Substitutions in a minibinder against a DUF4440 domain protein

A histidine, set beside a tyrosine on a strand near the end of the chain, marks this site on the DUF4440 domain-containing protein of Ancylostoma ceylanicum. The binder has 82 residues and three helices. Every structure and outcome here comes from computation, and none from a laboratory measurement.

Target: MPCKSPVQKLLFALPDYPVLLETNARPPPLHKILLISSDDVFIDAKNILKPLVDQYIKAIEDQQWDKTVAFFDDDGVLVQAGKKGVYGKEAIKQELQEFDKMAGKRKTKILSDTYQMTQDYVIITTDYESTTEKMGVLKGKATQIWKKSNNKYLIYHEMFSIA

Starting binder: MNKNLSPKEQEEEEDEFLRQIEHESKYIKAKHLIDKLRKLLGGEGDKIIKFLEEQIEEYGKTIEGLEPLIKLVEKMIEIVEQ

Predicted structure:
């Protein structure tokens, strides 16, 4: 058998997949979606997403990290603005657990939230305040992109900052 | 969002924001996948990893450039993990 090491396995097998090396696949286009700013549309988006956001926050407060990362899409990304971003549920779980280790158990209050619904995404912007065991009161801002897939909403991208 | 914008201008700003988010998400994914492949290949794979990092630098400024690179690295990982 020609493949003995990971590198040898790769070099031997790649000629079997030439179409992948020549593909010019375009990423899925983001749909051009009209911003709907009527109060009726905001109420509908909030009615759908607010319970999910509340459950996500509750999972964090309860330190249930498997439940917390289940809110993320498989391709999900968590970004601390100006610092770093991580991809995928395992890395997101580790990042969330590191924040939890530093802050301890916390209770989070949403101070304000806005919802912008598109055909396949909902953009949620929040100002929040977390009362923590180890770091006092932290004020943060988050922007979350929730993606609708298979008739459910999952977090595709969350960017946050702490004041 | 600038509230002085027309509805069409607000839509264009939102579309650009979502494209920037998609690009950032795909870029972070690409870096993650290359790091995963680096760990799987070990030091013998350094030239392969350097090539992929150079491809990200050259073609990764757009979503259209990132997507083929992501698919290539995903396939490489699949082959190595078989």
């Amino acid at each position: 058998m020609p493949c003995k090491s990971p590198v040898q396995k790769l070099l031997f097998a790649l000629p079997d997949y030439p179409v992948l090396l020549e593909t010019n696949a375009r990423p899925p286009p983001l749909h051009k979606i009209l911003l709907i700013s009527s109060d009726d549309v905001f109420i509908d988006a909030k009615n759908i997403l607010k319970p999910l956001v509340d459950q996500y926050i509750k999972a964090i407060e309860d330190q249930q990290w498997d439940k917390t990362v289940a809110f993320f899409d498989d391709d999900g990304v968590l970004v601390q603005a100006g610092k770093k971003g991580v991809y995928g549920k395992e890395a997101i779980k580790q990042e969330l657990q590191e924040f939890d280790k530093m802050a301890g158990k916390r209770k989070t209050k949403i101070l304000s939230d806005t919802y912008q619904m598109t055909q396949d995404y909902v953009i949620i912007t929040t100002d929040y305040e977390s009362t923590t065991e180890k770091m006092g009161v932290l004020k943060g801002k988050a922007t979350q992109i929730w993606k609708k897939s298979n008739n459910k909403y999952l977090i595709y991208h969350e960017m946050f900052s702490i004041a | 969002m600038n509230k002085n914008l027309s509805p069409k201008e607000q839509e264009e700003e939102e579309d650009e924001f979502l494209r920037q988010i998609e690009h950032e998400s795909k870029y972070i994914k690409a870096k993650h996948l290359i790091d995963k492949l680096r760990k799987l290949l070990g030091g013998e794979g350094d030239k392969i990893i350097k090539f992929l990092e150079e491809q990200i630098e050259e073609y990764g400024k757009t979503i259209e450039g990132l997507e083929p690179l992501i698919k290539l690295v995903e396939k490489m990982i699949e082959i190595v993990e078989q």

Binder helix 1 lies across the target's strands, while helices 2 and 3 meet its N-terminal region. Each variant is made from, and compared with, the parent sequence, meaning the best design so far.

Binder S25, in helix 1, rests against target Y156 and hydrogen-bonds to target H157. Is S to L at position 25 bad news for binding?

Prediction: Yes, very bad news. Leucine touches target V77 and Y156, but its side chain cannot hydrogen-bond to H157. Losing that polar link probably costs more than the added nonpolar contact returns.

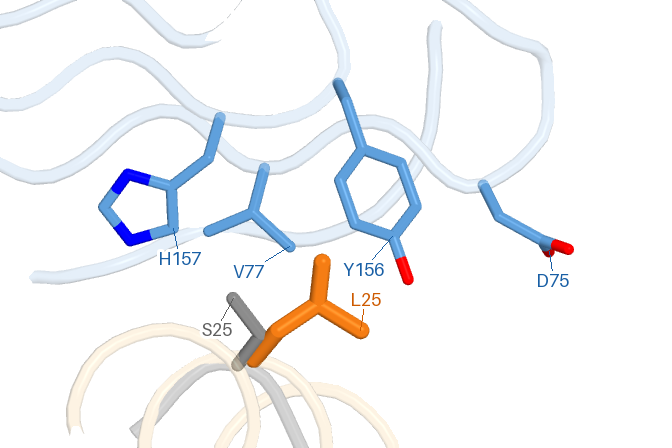
S to L at position 25 near target D75, V77, Y156 and H157, with the old side chain gray, the new one orange and the target blue. Only one of the repeated predictions is pictured each time, with dashes for its possible hydrogen bonds; the text counts only contacts that most of the models share.

Binder E11, in helix 1, has no lasting contact with the target. Were the binder to carry E to D at position 11, how would it fare?

Prediction: Likely on par with the parent sequence. Aspartate only grazes target K32, and shortening an acid at the edge of the site seems to matter little.

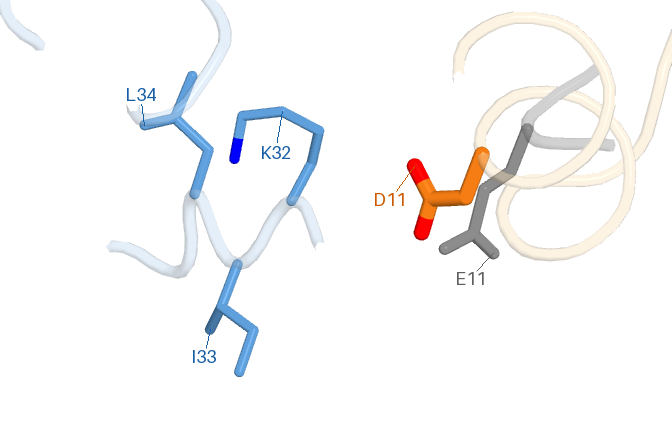
E to D at position 11, with target K32, I33 and L34.

In binder helix 3, E64 touches target P27 and E67 has no regular partner. Consider E to K at position 64 with E to R at position 67. Do they raise, lower or preserve binding?

Prediction: They preserve it. Binder K64 meets target N24, while binder R67 lies against target P27 and hydrogen-bonds to the backbone of target A25. These new contacts bring no net gain, so the pair is not kept.

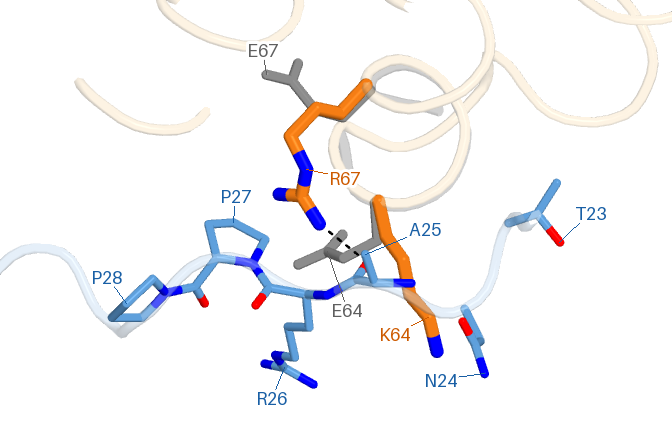
E to K at position 64 and E to R at position 67, beside the target stretch from T23 to P28.

Binder L18, in helix 1, nestles against target I123 and I145. Does L to T at position 18 weaken or strengthen binding?

Prediction: It weakens it greatly. The complex can no longer be modelled reliably, so there are no new contacts to read. Threonine is shorter, more polar and less suited to a helix, and presumably cannot cover the two isoleucines as leucine does.

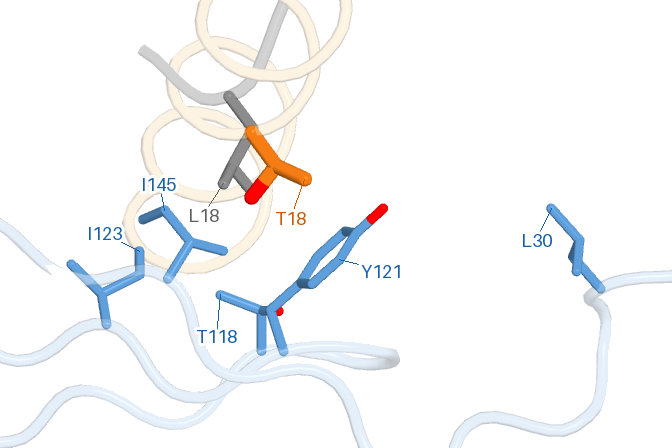
L to T at position 18, with target L30, T118, Y121, I123 and I145.

Binder K8, early in helix 1, makes no consistent contact. What does K to D at position 8 do to the interaction?

Prediction: Nothing notable; the interaction holds. Aspartate also stays clear of the target, which probably explains why reversing the charge is tolerated.

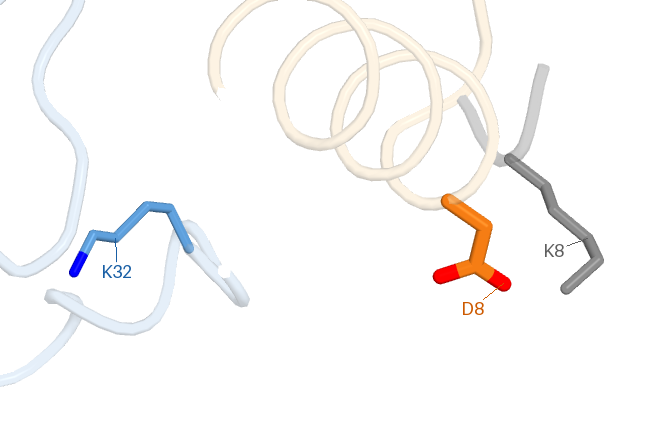
K to D at position 8, with target K32.

Binder I28, in helix 1, covers target V77, G85, V86 and Y87. Does I to L at position 28 strengthen or weaken the complex?

Prediction: It does neither. Leucine keeps target V77 and G85 but leaves V86 and Y87, and the bond from binder S25 to target H157 drops out. The contacts do not explain why these losses cost so little.

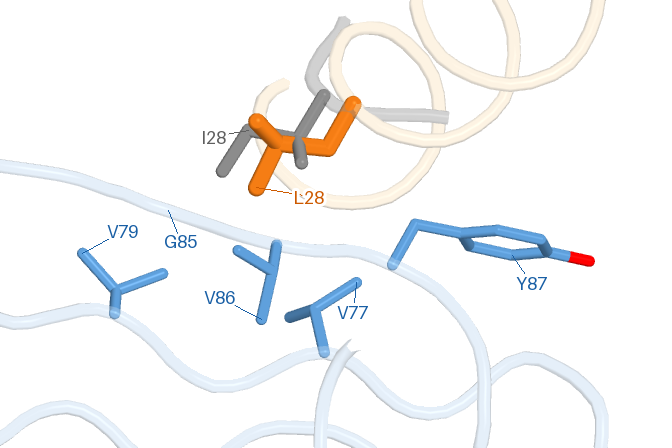
I to L at position 28, with target V77, V79, G85, V86 and Y87.

Binder P68, in helix 3, has no settled contact with the target. Is P to K at position 68 bad news for binding?

Prediction: No, it is good news. Lysine hydrogen-bonds to target T23, including its backbone. Binder helix 2 also engages, with I48 reaching target Y17 and F51 reaching target Y17 and P18, though helix 3 gives up some contacts. The gain may come from the new bonds, from relieving a helix of proline, or both. This variant becomes the parent sequence.

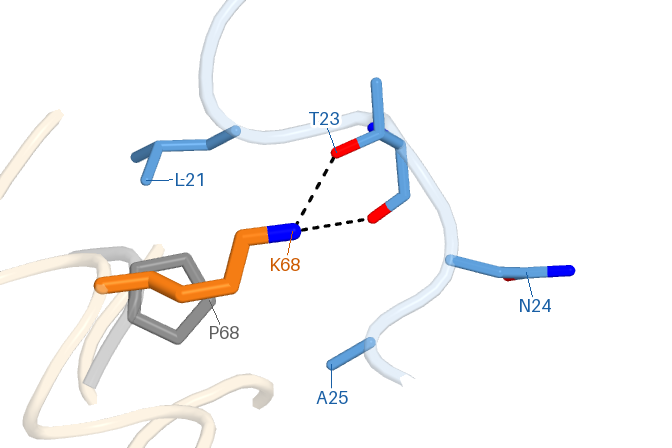
P to K at position 68, with target L21, T23, N24 and A25.

Binder V80, late in helix 3, leans on target P6 and L10. How would a binder with V to A at position 80 fare?

Prediction: Likely level with the parent sequence. Alanine only brushes target P6 and K9, which suggests that the bulk of valine contributes little here.

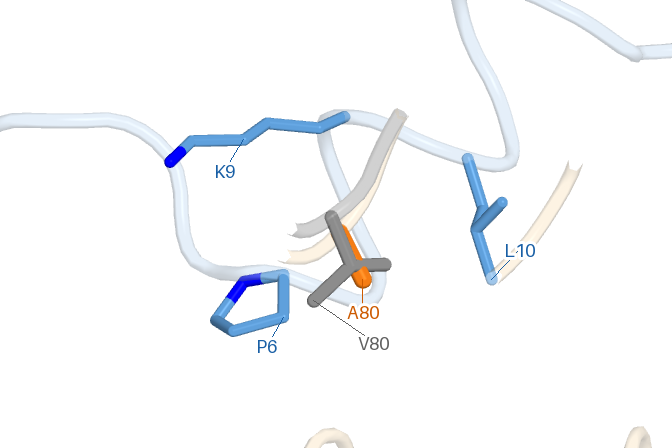
V to A at position 80, with target P6, K9 and L10.

Binder L40, in helix 1, skims target P6, and binder K75, in helix 3, lies along target L14. Consider L to F at position 40 with K to Q at position 75. Do they raise, lower or preserve binding?

Prediction: They preserve it. Phenylalanine still only skims target P6, and glutamine has slight contact with target L14. Both positions appear peripheral.

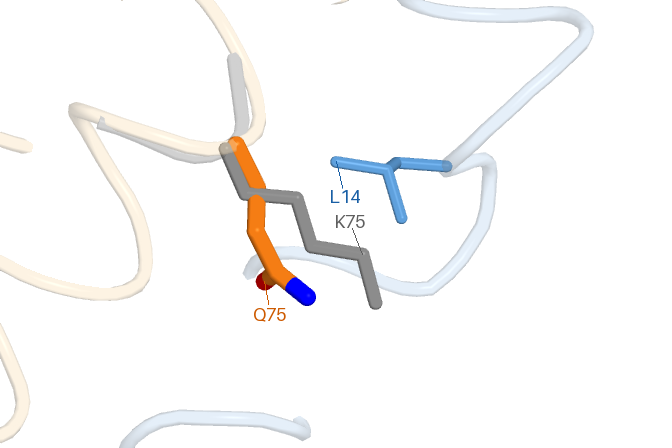
K to Q at position 75, with target L14.

Binder K29, in helix 1, forms a salt bridge with target D75 and touches target Y87. Binder E44, in a loop, hydrogen-bonds to target S5 and touches target V7. Do K to R at position 29 and E to Q at position 44 together weaken or strengthen binding?

Prediction: They weaken it. Arginine keeps its predecessor's contacts and adds a hydrogen bond to target Y87, while glutamine only grazes target S5 and V7. The looser loop contact could be responsible, or the bulkier arginine, but this variant cannot separate them.

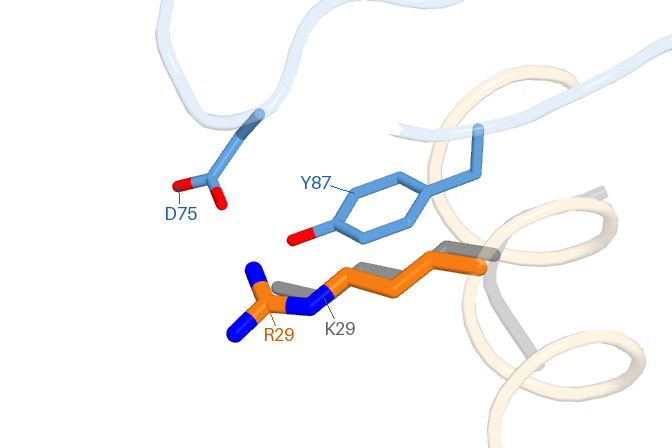
K to R at position 29, with target D75 and Y87.

Binder S25 still touches target Y156 and hydrogen-bonds to target H157. What does S to N at position 25 do to the interaction?

Prediction: It tightens the interaction. Asparagine keeps the bond to target H157, adds one to the backbone of target Y156, and fits against target V77 and Y156. Leucine reached those same two residues, so the advantage probably lies in the amide, which fills the space while donating and accepting hydrogen bonds. This variant becomes the parent sequence.

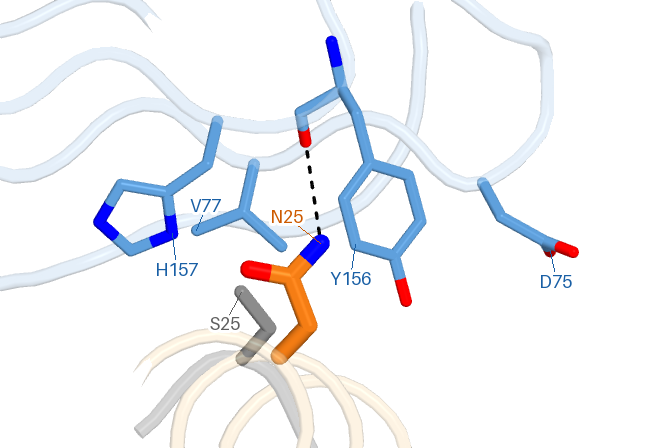
S to N at position 25, with target D75, V77, Y156 and H157.

In binder helix 1, E14 now touches and hydrogen-bonds to target Q116, while D15 has no stable contact. Do E to I at position 14 and D to E at position 15 strengthen or weaken the complex?

Prediction: They strengthen it. Isoleucine lightly touches target Q116, T118 and I123, and binder E15 remains free. Such sparse contacts do not explain the gain. Removing a charge near target I123 may help, as may glutamate's greater liking for helices, but neither substitution can be credited alone. Both enter the parent sequence.

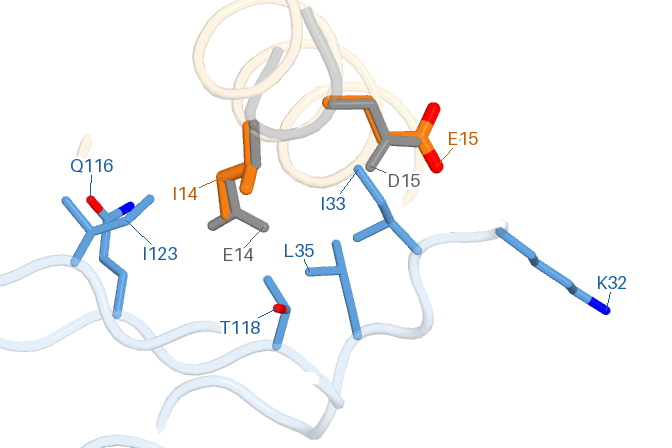
E to I at position 14 and D to E at position 15, with target K32, I33, L35, Q116, T118 and I123.

Binder I14 sits lightly by target Q116, T118 and I123, and binder K29 still pairs with target D75 and touches target Y87. Is I to M at position 14, with K to F at position 29, bad news for binding?

Prediction: Yes, it is bad news. Methionine makes fuller contact with its neighbours and reaches target L35. Phenylalanine keeps target Y87 but cannot form the salt bridge, and binder N25 loses a hydrogen bond to the backbone of target D75. The lost polar links are a plausible cause, though methionine may share the blame.

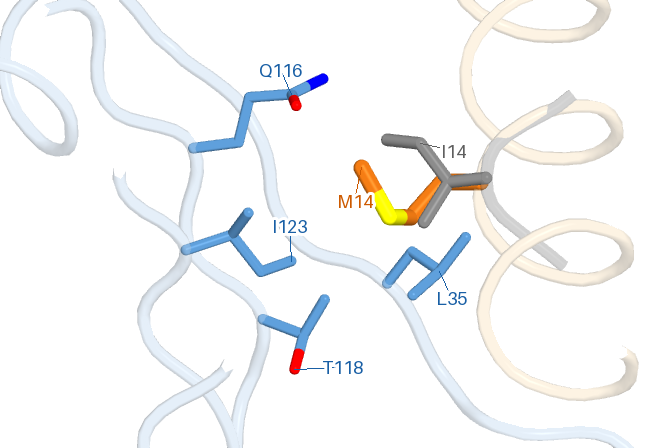
I to M at position 14, with target L35, Q116, T118 and I123.

Binder K75 still lies along target L14. How would the binder fare with K to Q at position 75 alone?

Prediction: Likely on par with the parent sequence. Glutamine also rests on target L14, so the contact seems to need no positive charge.

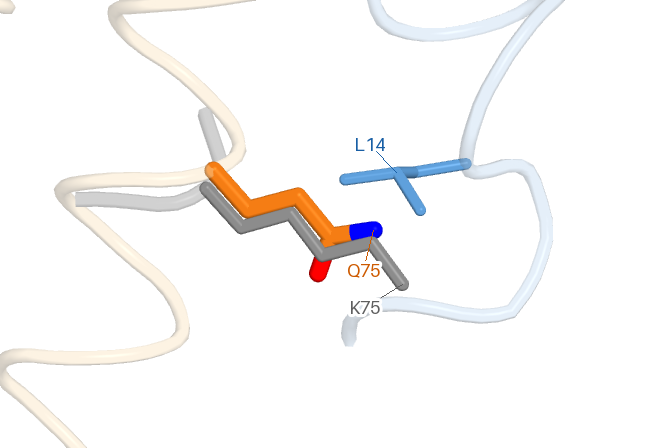
K to Q at position 75, with target L14.

Binder E44 hydrogen-bonds to target S5 and touches target V7. Consider E to D at position 44. Does it raise, lower or preserve binding?

Prediction: It preserves it. The shorter acid loses the bond and scarcely reaches target V7. That bond therefore looks dispensable, and its loss alone is unlikely to explain the earlier decline with binder R29 and Q44.

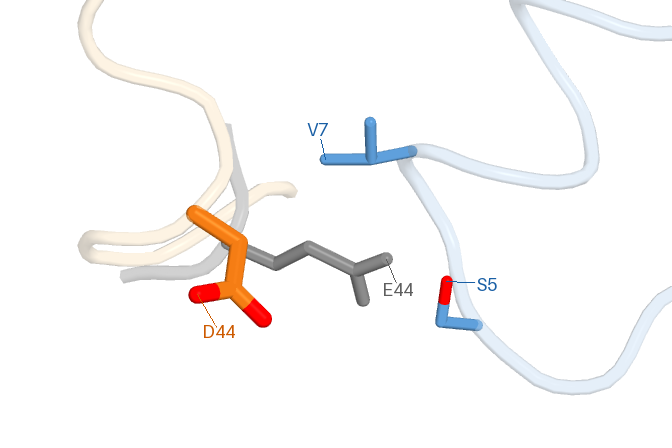
E to D at position 44, with target S5 and V7.

Binder L40 has only glancing contact with target P6. Does L to N at position 40 weaken or strengthen binding?

Prediction: Neither; it is steady. Asparagine is just as marginal beside target P6, which fits the earlier tolerance of phenylalanine.

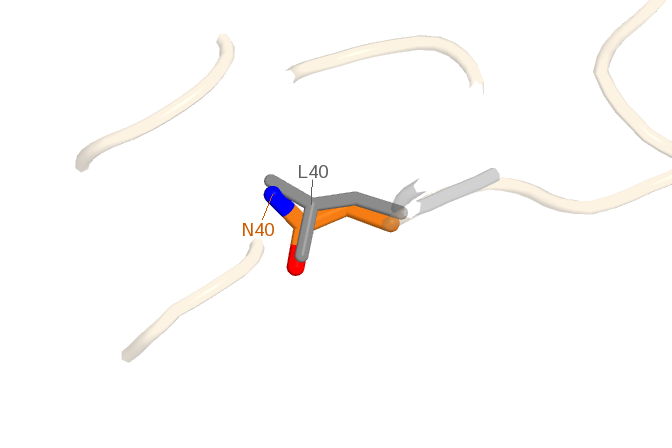
L to N at position 40, with no target residue near enough to be drawn.

The best design carries E to I at position 14, D to E at position 15, S to N at position 25 and P to K at position 68. It is predicted to bind far better than the starting binder, and its interface is modelled with confidence.

Final binder: MNKNLSPKEQEEEIEEFLRQIEHENKYIKAKHLIDKLRKLLGGEGDKIIKFLEEQIEEYGKTIEGLEKLIKLVEKMIEIVEQ

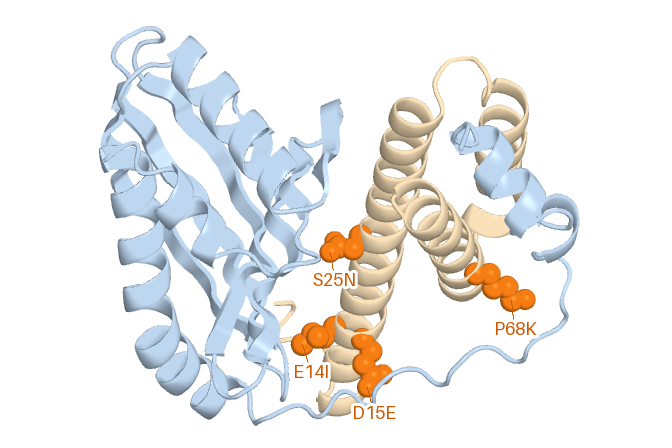
The final complex, with the target pale blue, the binder pale orange and the side chains that differ from the start as orange spheres.

The predictions favor a nonpolar core in binder helix 1, with L18 on target Y121, I123 and I145, flanked by binder F17 and I21. At position 25 they favor a compact hydrogen-bonding side chain, best of those tried asparagine, facing target Y156 and H157. Position 28 takes either isoleucine or leucine over target V77 and G85. Lysine at position 29, paired with target D75, is the safer choice, although its replacements appear only alongside other substitutions. Binder I14 and E15 are favored as a pair.

On the other side of the site, the predictions favor lysine over proline at position 68, bonded to target T23. Binder L41, I48, F51, L72, M76 and I79 cover the target's nonpolar N-terminal residues, though none of them is varied. Positions 8, 11, 40, 64, 67, 75 and 80 tolerate the substitutions tried, and position 44 accepts either acid. Above all, the predictions argue against a small polar residue at position 18 and a purely nonpolar one at position 25.